Fitting a nanobody to a Calx-beta domain

An asparagine sits in a loop of our target, a Calx-beta domain-containing protein from Paenibacillus, offering an amide that can both donate and accept hydrogen bonds. The starting nanobody is modelled gathering around it. Every structure and outcome here is a computational prediction, and none comes from an assay.

Target: MAVFAYSTGSVLKTAATPAEVQVTINNRTTSTQLYRVIVWDTSVGVKTPISDSNQQTVAGNNTARFSVAVGNATLTAATLFEVEIRVSDEHMAPFAELVFTPGVAGGAVRTDTIYPGQFLVNNDPNGTP

Starting nanobody: QVQLQESGGGLVQPGGSLRLSCAASGDISNVYAYGWYRQAPGHQRELVAVKYDYGNIYYTESVKGRFTISRDNARKMVYLQMNSLKPEDTAVYYCNANASVIRGNYVGSEVYWGQGTQVTVSS

The two are predicted to dock like this:
Amino acid sequence: MAVFAYSTGSVLKTAATPAEVQVTINNRTTSTQLYRVIVWDTSVGVKTPISDSNQQTVAGNNTARFSVAVGNATLTAATLFEVEIRVSDEHMAPFAELVFTPGVAGGAVRTDTIYPGQFLVNNDPNGTP
Amino acid sequence: QVQLQESGGGLVQPGGSLRLSCAASGDISNVYAYGWYRQAPGHQRELVAVKYDYGNIYYTESVKGRFTISRDNARKMVYLQMNSLKPEDTAVYYCNANASVIRGNYVGSEVYWGQGTQVTVSS
């Protein structure tokens, strides 16, 4: 079984800025597939998990959702983070939305959208979906 | 659901110390991080400290070297030891928990808050 890893790379965030991660995975196959979403703190050399879905399933022609809620302390603390999405089929379409809440009243919410073609994709022989 | 209850706030002179406590109850088996936030009047709630299950700790710059977060897993307690307190530390302090949840095709990290405890450092 092949493992395909989608990655945002390290995303820069101002320290102590509240943030939210929303991921949707669209299983475009007709069979049940595996997925795993990991949000990594990459602020220092060693990567540590902020949140990890562990291995999950999604039925054919269905979608799955993963999120890290705003106010999550470990995400708020991070100055660099990565969203990694591991899937069991290359035809699964991941989508991520990163929402940054301004620290000042009246400031605009910033949203970064990562469409399926904007992720880095590789085989991860050491990862599991 | 996770319930959090803070205690230990109060009035203290500048340079003094307080220890805040946060009792965690309910379904805490999926909590992987506890933190402290604070909110002064007229300001937004700001992160103070967070402790991850696997030992990593974060402090905001203004409290480094003065505040220490710790856990007692046996008693389900989270602490914030606050030393060398300054008037600008005056705020309501909130305990925060991050927990993993799974509901059908949804997996997420949910956030739980306590009701807050007042800390006042009078000059």

Numbering runs sequentially along each chain, with no antibody scheme. The asparagine is the target's N72. The binder's CDR3 pairs backbone to backbone with target residues R65, S67 and A69, while its framework and CDR2 cover the target helix at A73 to A77. Substitutions are always in the binder, and each variant is built on and compared with the best design so far.

Problem: What does N56→H + N98→Q + N105→W do?

Solution: Predicted binding is reduced. Originally, binder N56 grazes target T48, N98 hydrogen-bonds to target N72 and the A73 backbone, and N105 bonds to the backbone of target T63 and R65. The variant has no reliable modelled placement, and no single substitution can be blamed.

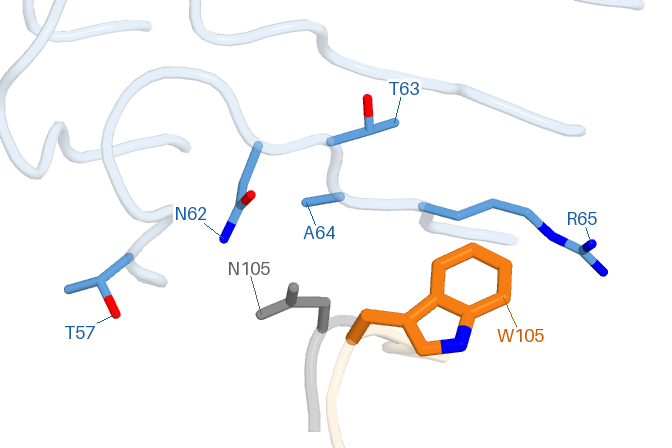
N105→W near target T57 and N62 to R65, with the old side chain gray, the new one orange and target residues blue. Throughout, dashed lines are the polar contacts of just the one model drawn; the description keeps to bonds found in a majority of the models.

Problem: How does N105→M fare alone?

Solution: It comes out behind in the prediction, again without a trustworthy pose. Methionine lacks asparagine's amide, so losing the hydrogen bond to the target's T63 backbone is a plausible cause.

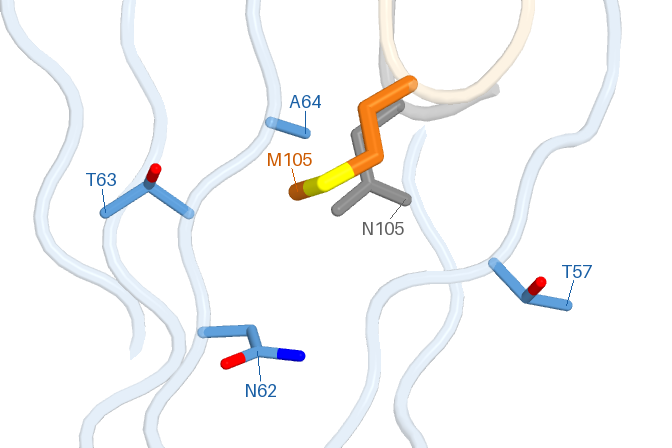
N105→M near target T57, N62, T63 and A64.

Problem: What about S100→I, in CDR3?

Solution: This is predicted to be advantageous and is carried forward. The serine has no stable target contact, whereas isoleucine brushes target S51 and D52, and binder S109 gains a hydrogen bond to S51. With so little direct contact, the branched side chain may help by settling the loop.

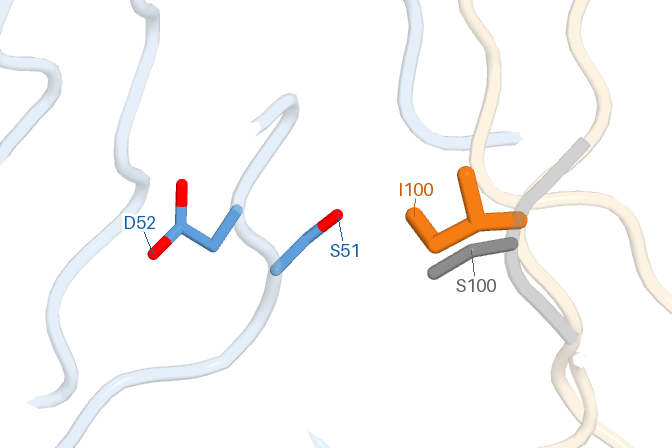
S100→I beside target S51 and D52.

Problem: What happens with Y52→R, in CDR2?

Solution: Predicted binding is improved, and the arginine stays. Like the tyrosine, it rests against target T74, but it adds a salt bridge to target D41 and a hydrogen bond to T48. Pairing a long, positive side chain with that carboxylate probably outweighs the loss of binder N98's hydrogen bond to target N72.

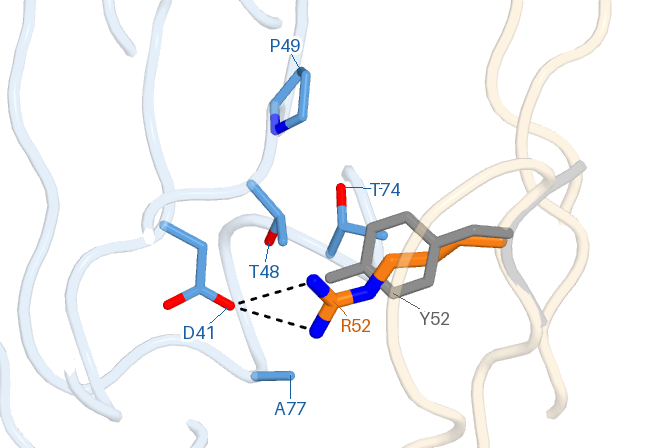
Y52→R among target D41, T48, P49, T74 and A77.

Problem: How does CDR3 take N105→Y + V107→F + S109→V?

Solution: The variant comes out far behind in the prediction. Y105 spreads over target T57, V58, N62 and A64 and bonds to the A59 backbone in place of T63. F107 trades target Q56 for D52, and V109 cannot keep serine's hydrogen bond to target S51. The backbone pairing survives, so lost polar contacts or added bulk may be responsible, though the substitutions cannot be separated.

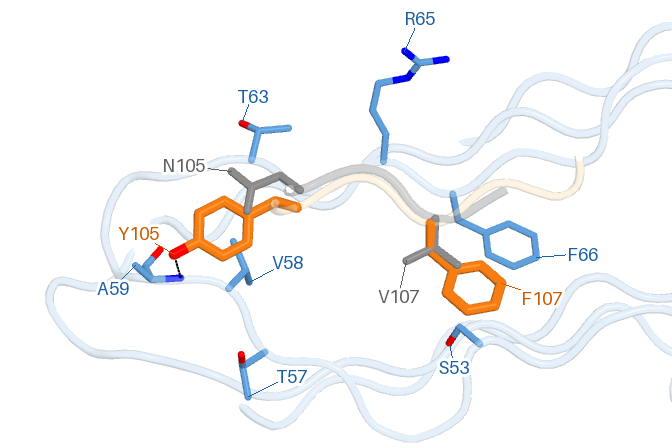
V107→F and N105→Y with target S53, T57, V58, A59, T63, R65 and F66.

Problem: Does N56→G, in CDR2, change anything?

Solution: Predicted binding is essentially unchanged, and the best design so far keeps N56. Neither residue holds a lasting contact with the target, which likely explains the indifference.

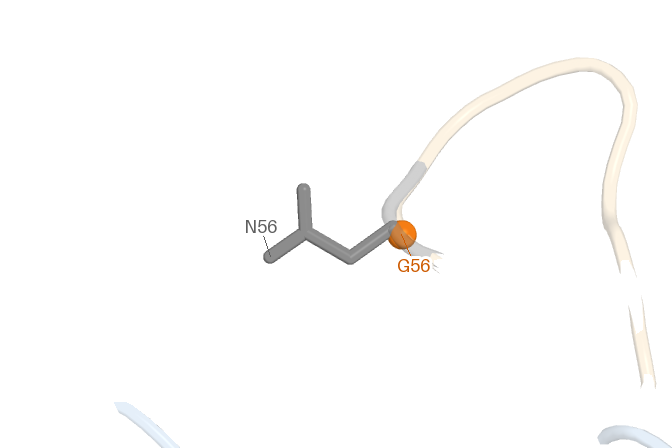
N56→G, with no target residue near enough to draw.

Problem: What is the effect of Y32→F, in CDR1?

Solution: It is predicted to be severely damaging. Tyrosine hydrogen-bonds to target N72 and the I50 backbone, while phenylalanine only skims those residues. Removing the hydroxyl may leave a wholly nonpolar ring facing polar groups it cannot satisfy.

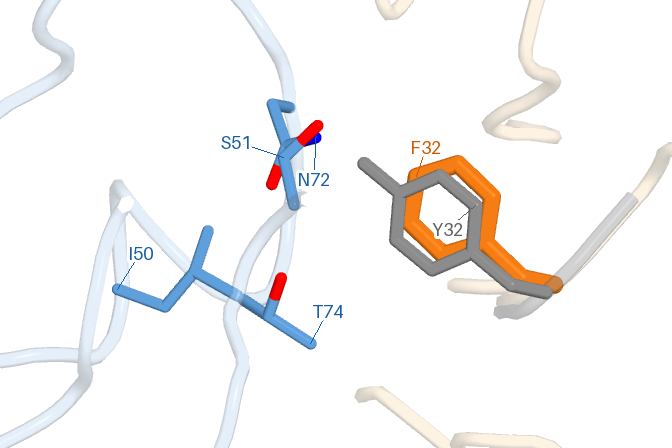
Y32→F near target I50, S51, N72 and T74.

Problem: And Y32→H?

Solution: This is predicted to be tolerated, with no gain, so the tyrosine remains. Histidine also loses the hydrogen bonds, lightly touching target I50, S51 and N72, while binder S109 switches its bond from S51 to N72. Those lost bonds alone therefore cannot explain phenylalanine's result. A smaller, polar ring may simply sit more comfortably here.

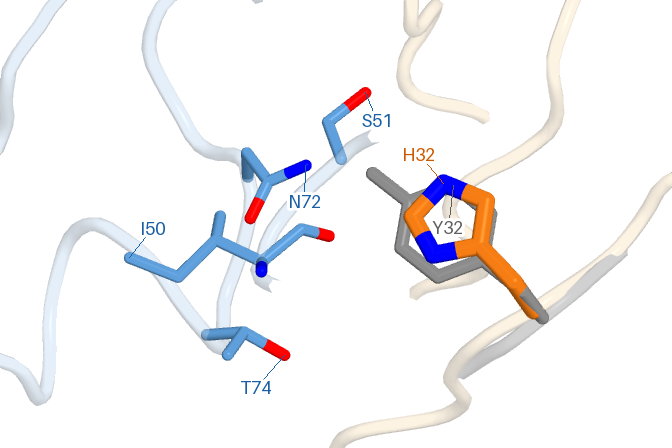
Y32→H near target I50, S51, N72 and T74.

Problem: Where does Y32→W + Y106→D + V111→F lead?

Solution: Predicted binding is greatly reduced, and no dependable pose emerges. At stake are binder Y32's hydrogen bonds, Y106's packing on target R65 and S67 and bond to S67, and V111's fit against target A69, G71 and N72. Crowding by the larger rings or loss of Y106's ring could each contribute.

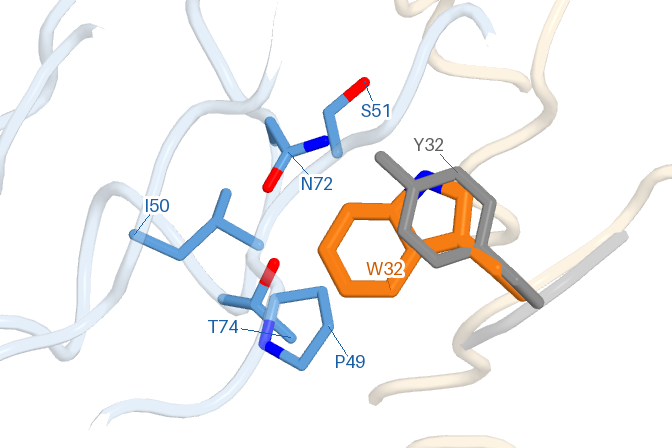
Y32→W, with the variant laid onto the earlier design's pose, near target P49, I50, S51, N72 and T74.

Problem: What comes of R52→K + S109→D + V111→A?

Solution: The combination comes out behind in the prediction. Lysine bonds to the target's P49 backbone but gives up arginine's contacts with D41, T48 and T74. A111 retains only target G71, and binder Y32, L47 and N98 each lose some contact. D109 hydrogen-bonds to target S51 and N72, so the lysine and alanine look the likelier culprits, though neither is tested alone.

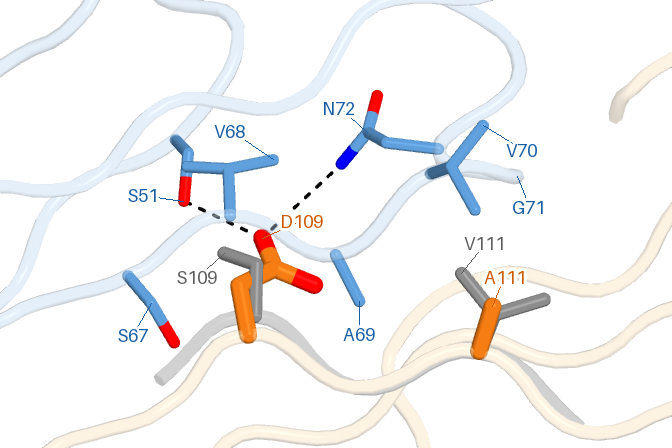
S109→D and V111→A with target S51 and S67 to N72.

Problem: What does N105→M do now that I100 and R52 are present?

Solution: Predicted binding is sharply reduced. This time there is a pose to inspect: methionine keeps the backbone pairing with target R65 and leans on N62, but the bond to T63 is gone. Nonpolar packing seems a poor substitute for the amide.

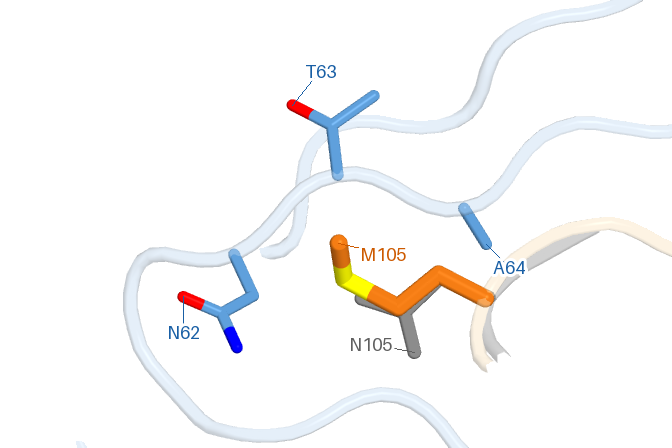
N105→M beside target N62, T63 and A64.

Problem: How about Y54→V, in CDR2?

Solution: It comes out about level in the prediction and is not adopted. Binder Y54 touches target T48 and P49 in the starting design, but in this background neither it nor valine makes steady contact. Binder R52 loses its bond to target T48 at no evident cost.

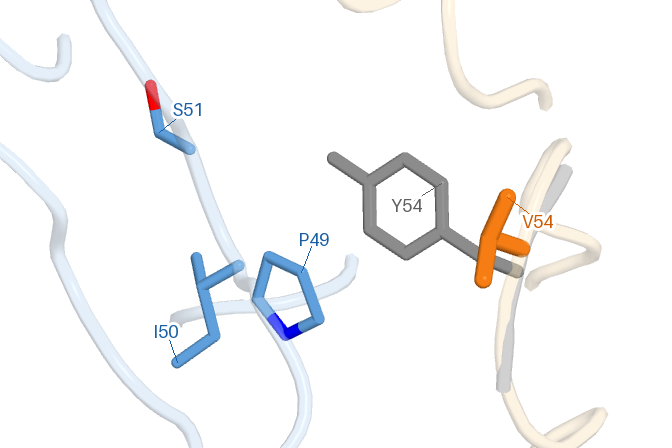
Y54→V near target P49, I50 and S51.

Problem: What does Y32→S + D53→S + S109→D give?

Solution: The variant comes out ahead in the prediction, and all three substitutions are kept. D109 preserves the backbone pairing, the packing on target V68 and the hydrogen bond to target S51, and now also packs against S51. S32 gives up tyrosine's bonds and just grazes target I50, binder position 53 stays clear of the target, and N98 loses its bond to the target's A73 backbone. The contacts alone do not clearly explain the gain.

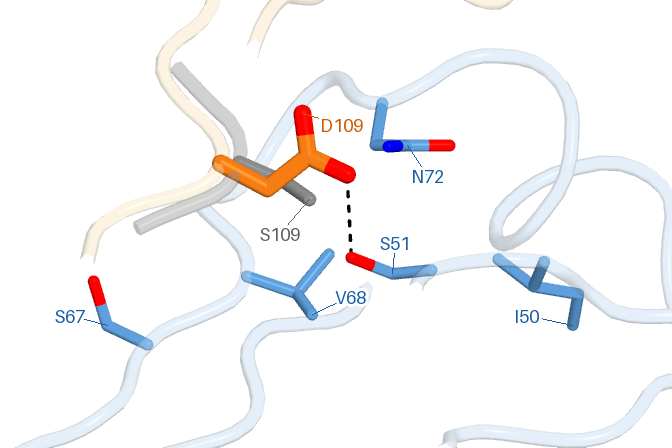
S109→D with target I50, S51, S67, V68 and N72.

Problem: What if position 109 alone goes back, with D109→S?

Solution: Predicted binding is reduced. Serine bonds to target N72 and leaves S51, while binder N98 regains its bond to the A73 backbone. This isolates a benefit of aspartate in this background, perhaps because its longer reach and carboxylate suit the hydroxyl of target S51.

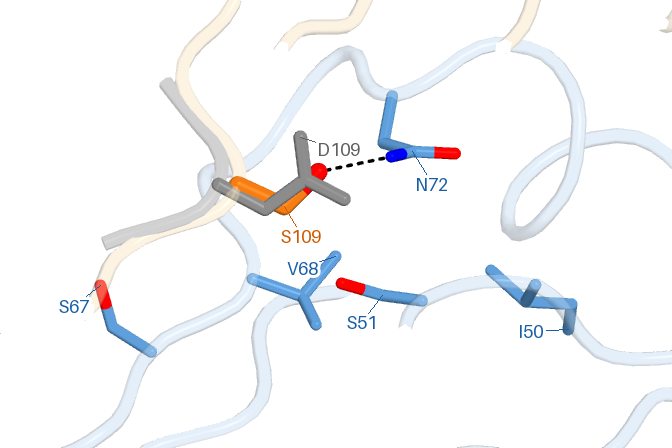
D109→S with target I50, S51, S67, V68 and N72.

Problem: What follows from G35→D, in CDR1?

Solution: It is predicted to be damaging. Glycine hardly meets target A73, and aspartate presses against it, but hydrogen bonds vanish from binder Y37 to target T76, R52 to T48, and N96 to the G71 backbone. A charged group beside a methyl side chain probably disturbs the fit around the helix.

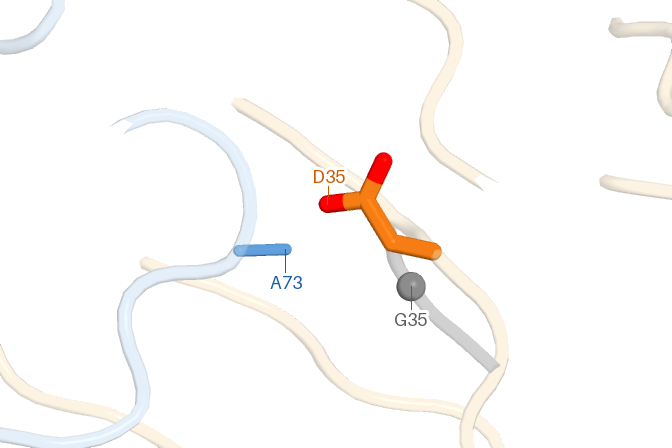
G35→D beside target A73.

Problem: How does N98→D + I102→G + D109→S compare?

Solution: It falls behind in the prediction. D98 adds a hydrogen bond to target N72, G102 drops isoleucine's faint touch on target Q56, and S109 again trades S51 for N72. The loop appears to shift: binder I100 reaches target F66 and G104 bonds to target Y35 and Q56, but N105 lets go of T63 and Y106 of S67. Since D109→S is unfavorable alone, the other substitutions' effects remain uncertain.

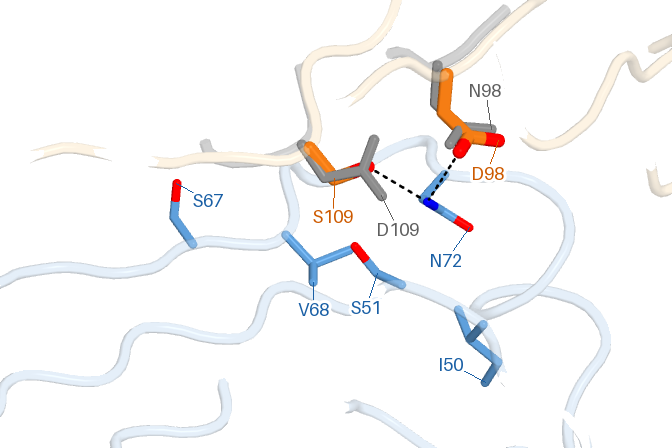
D109→S and N98→D with target I50, S51, S67, V68 and N72.

The best design overall carries Y32→S + Y52→R + D53→S + S100→I + S109→D. It comes out far ahead of the start in the prediction, with a confidently modelled interface.

Final nanobody: QVQLQESGGGLVQPGGSLRLSCAASGDISNVSAYGWYRQAPGHQRELVAVKRSYGNIYYTESVKGRFTISRDNARKMVYLQMNSLKPEDTAVYYCNANAIVIRGNYVGDEVYWGQGTQVTVSS

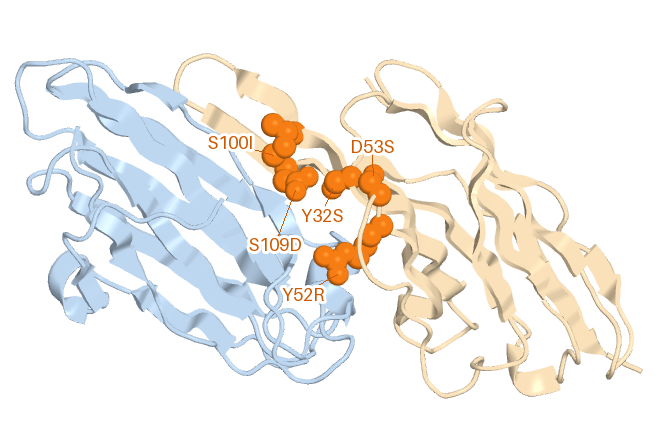
The final complex, with the target pale blue, the binder pale orange and side chains that differ from the start as orange spheres.

So what does this target want? The predictions favor a CDR3 paired with the target's R65 to A69 backbone, with asparagine at binder 105 bonding to target T63 and aspartate at 109 engaging target S51. They favor arginine at binder 52, facing target D41, and isoleucine over serine at 100. Binder Y106, V107 and V111 pack along that stretch and the following loop, while Y37, L47, V50 and Y58 cover the helix, although none of these is varied alone.

The predictions disfavor methionine at binder 105, aspartate at 35 and phenylalanine at 32, where polar side chains seem more welcome. Binder positions 54 and 56 appear forgiving. Extra hydrogen bonds to target N72 bring no dependable predicted gain, and the final design simply packs against it with N98 and V111.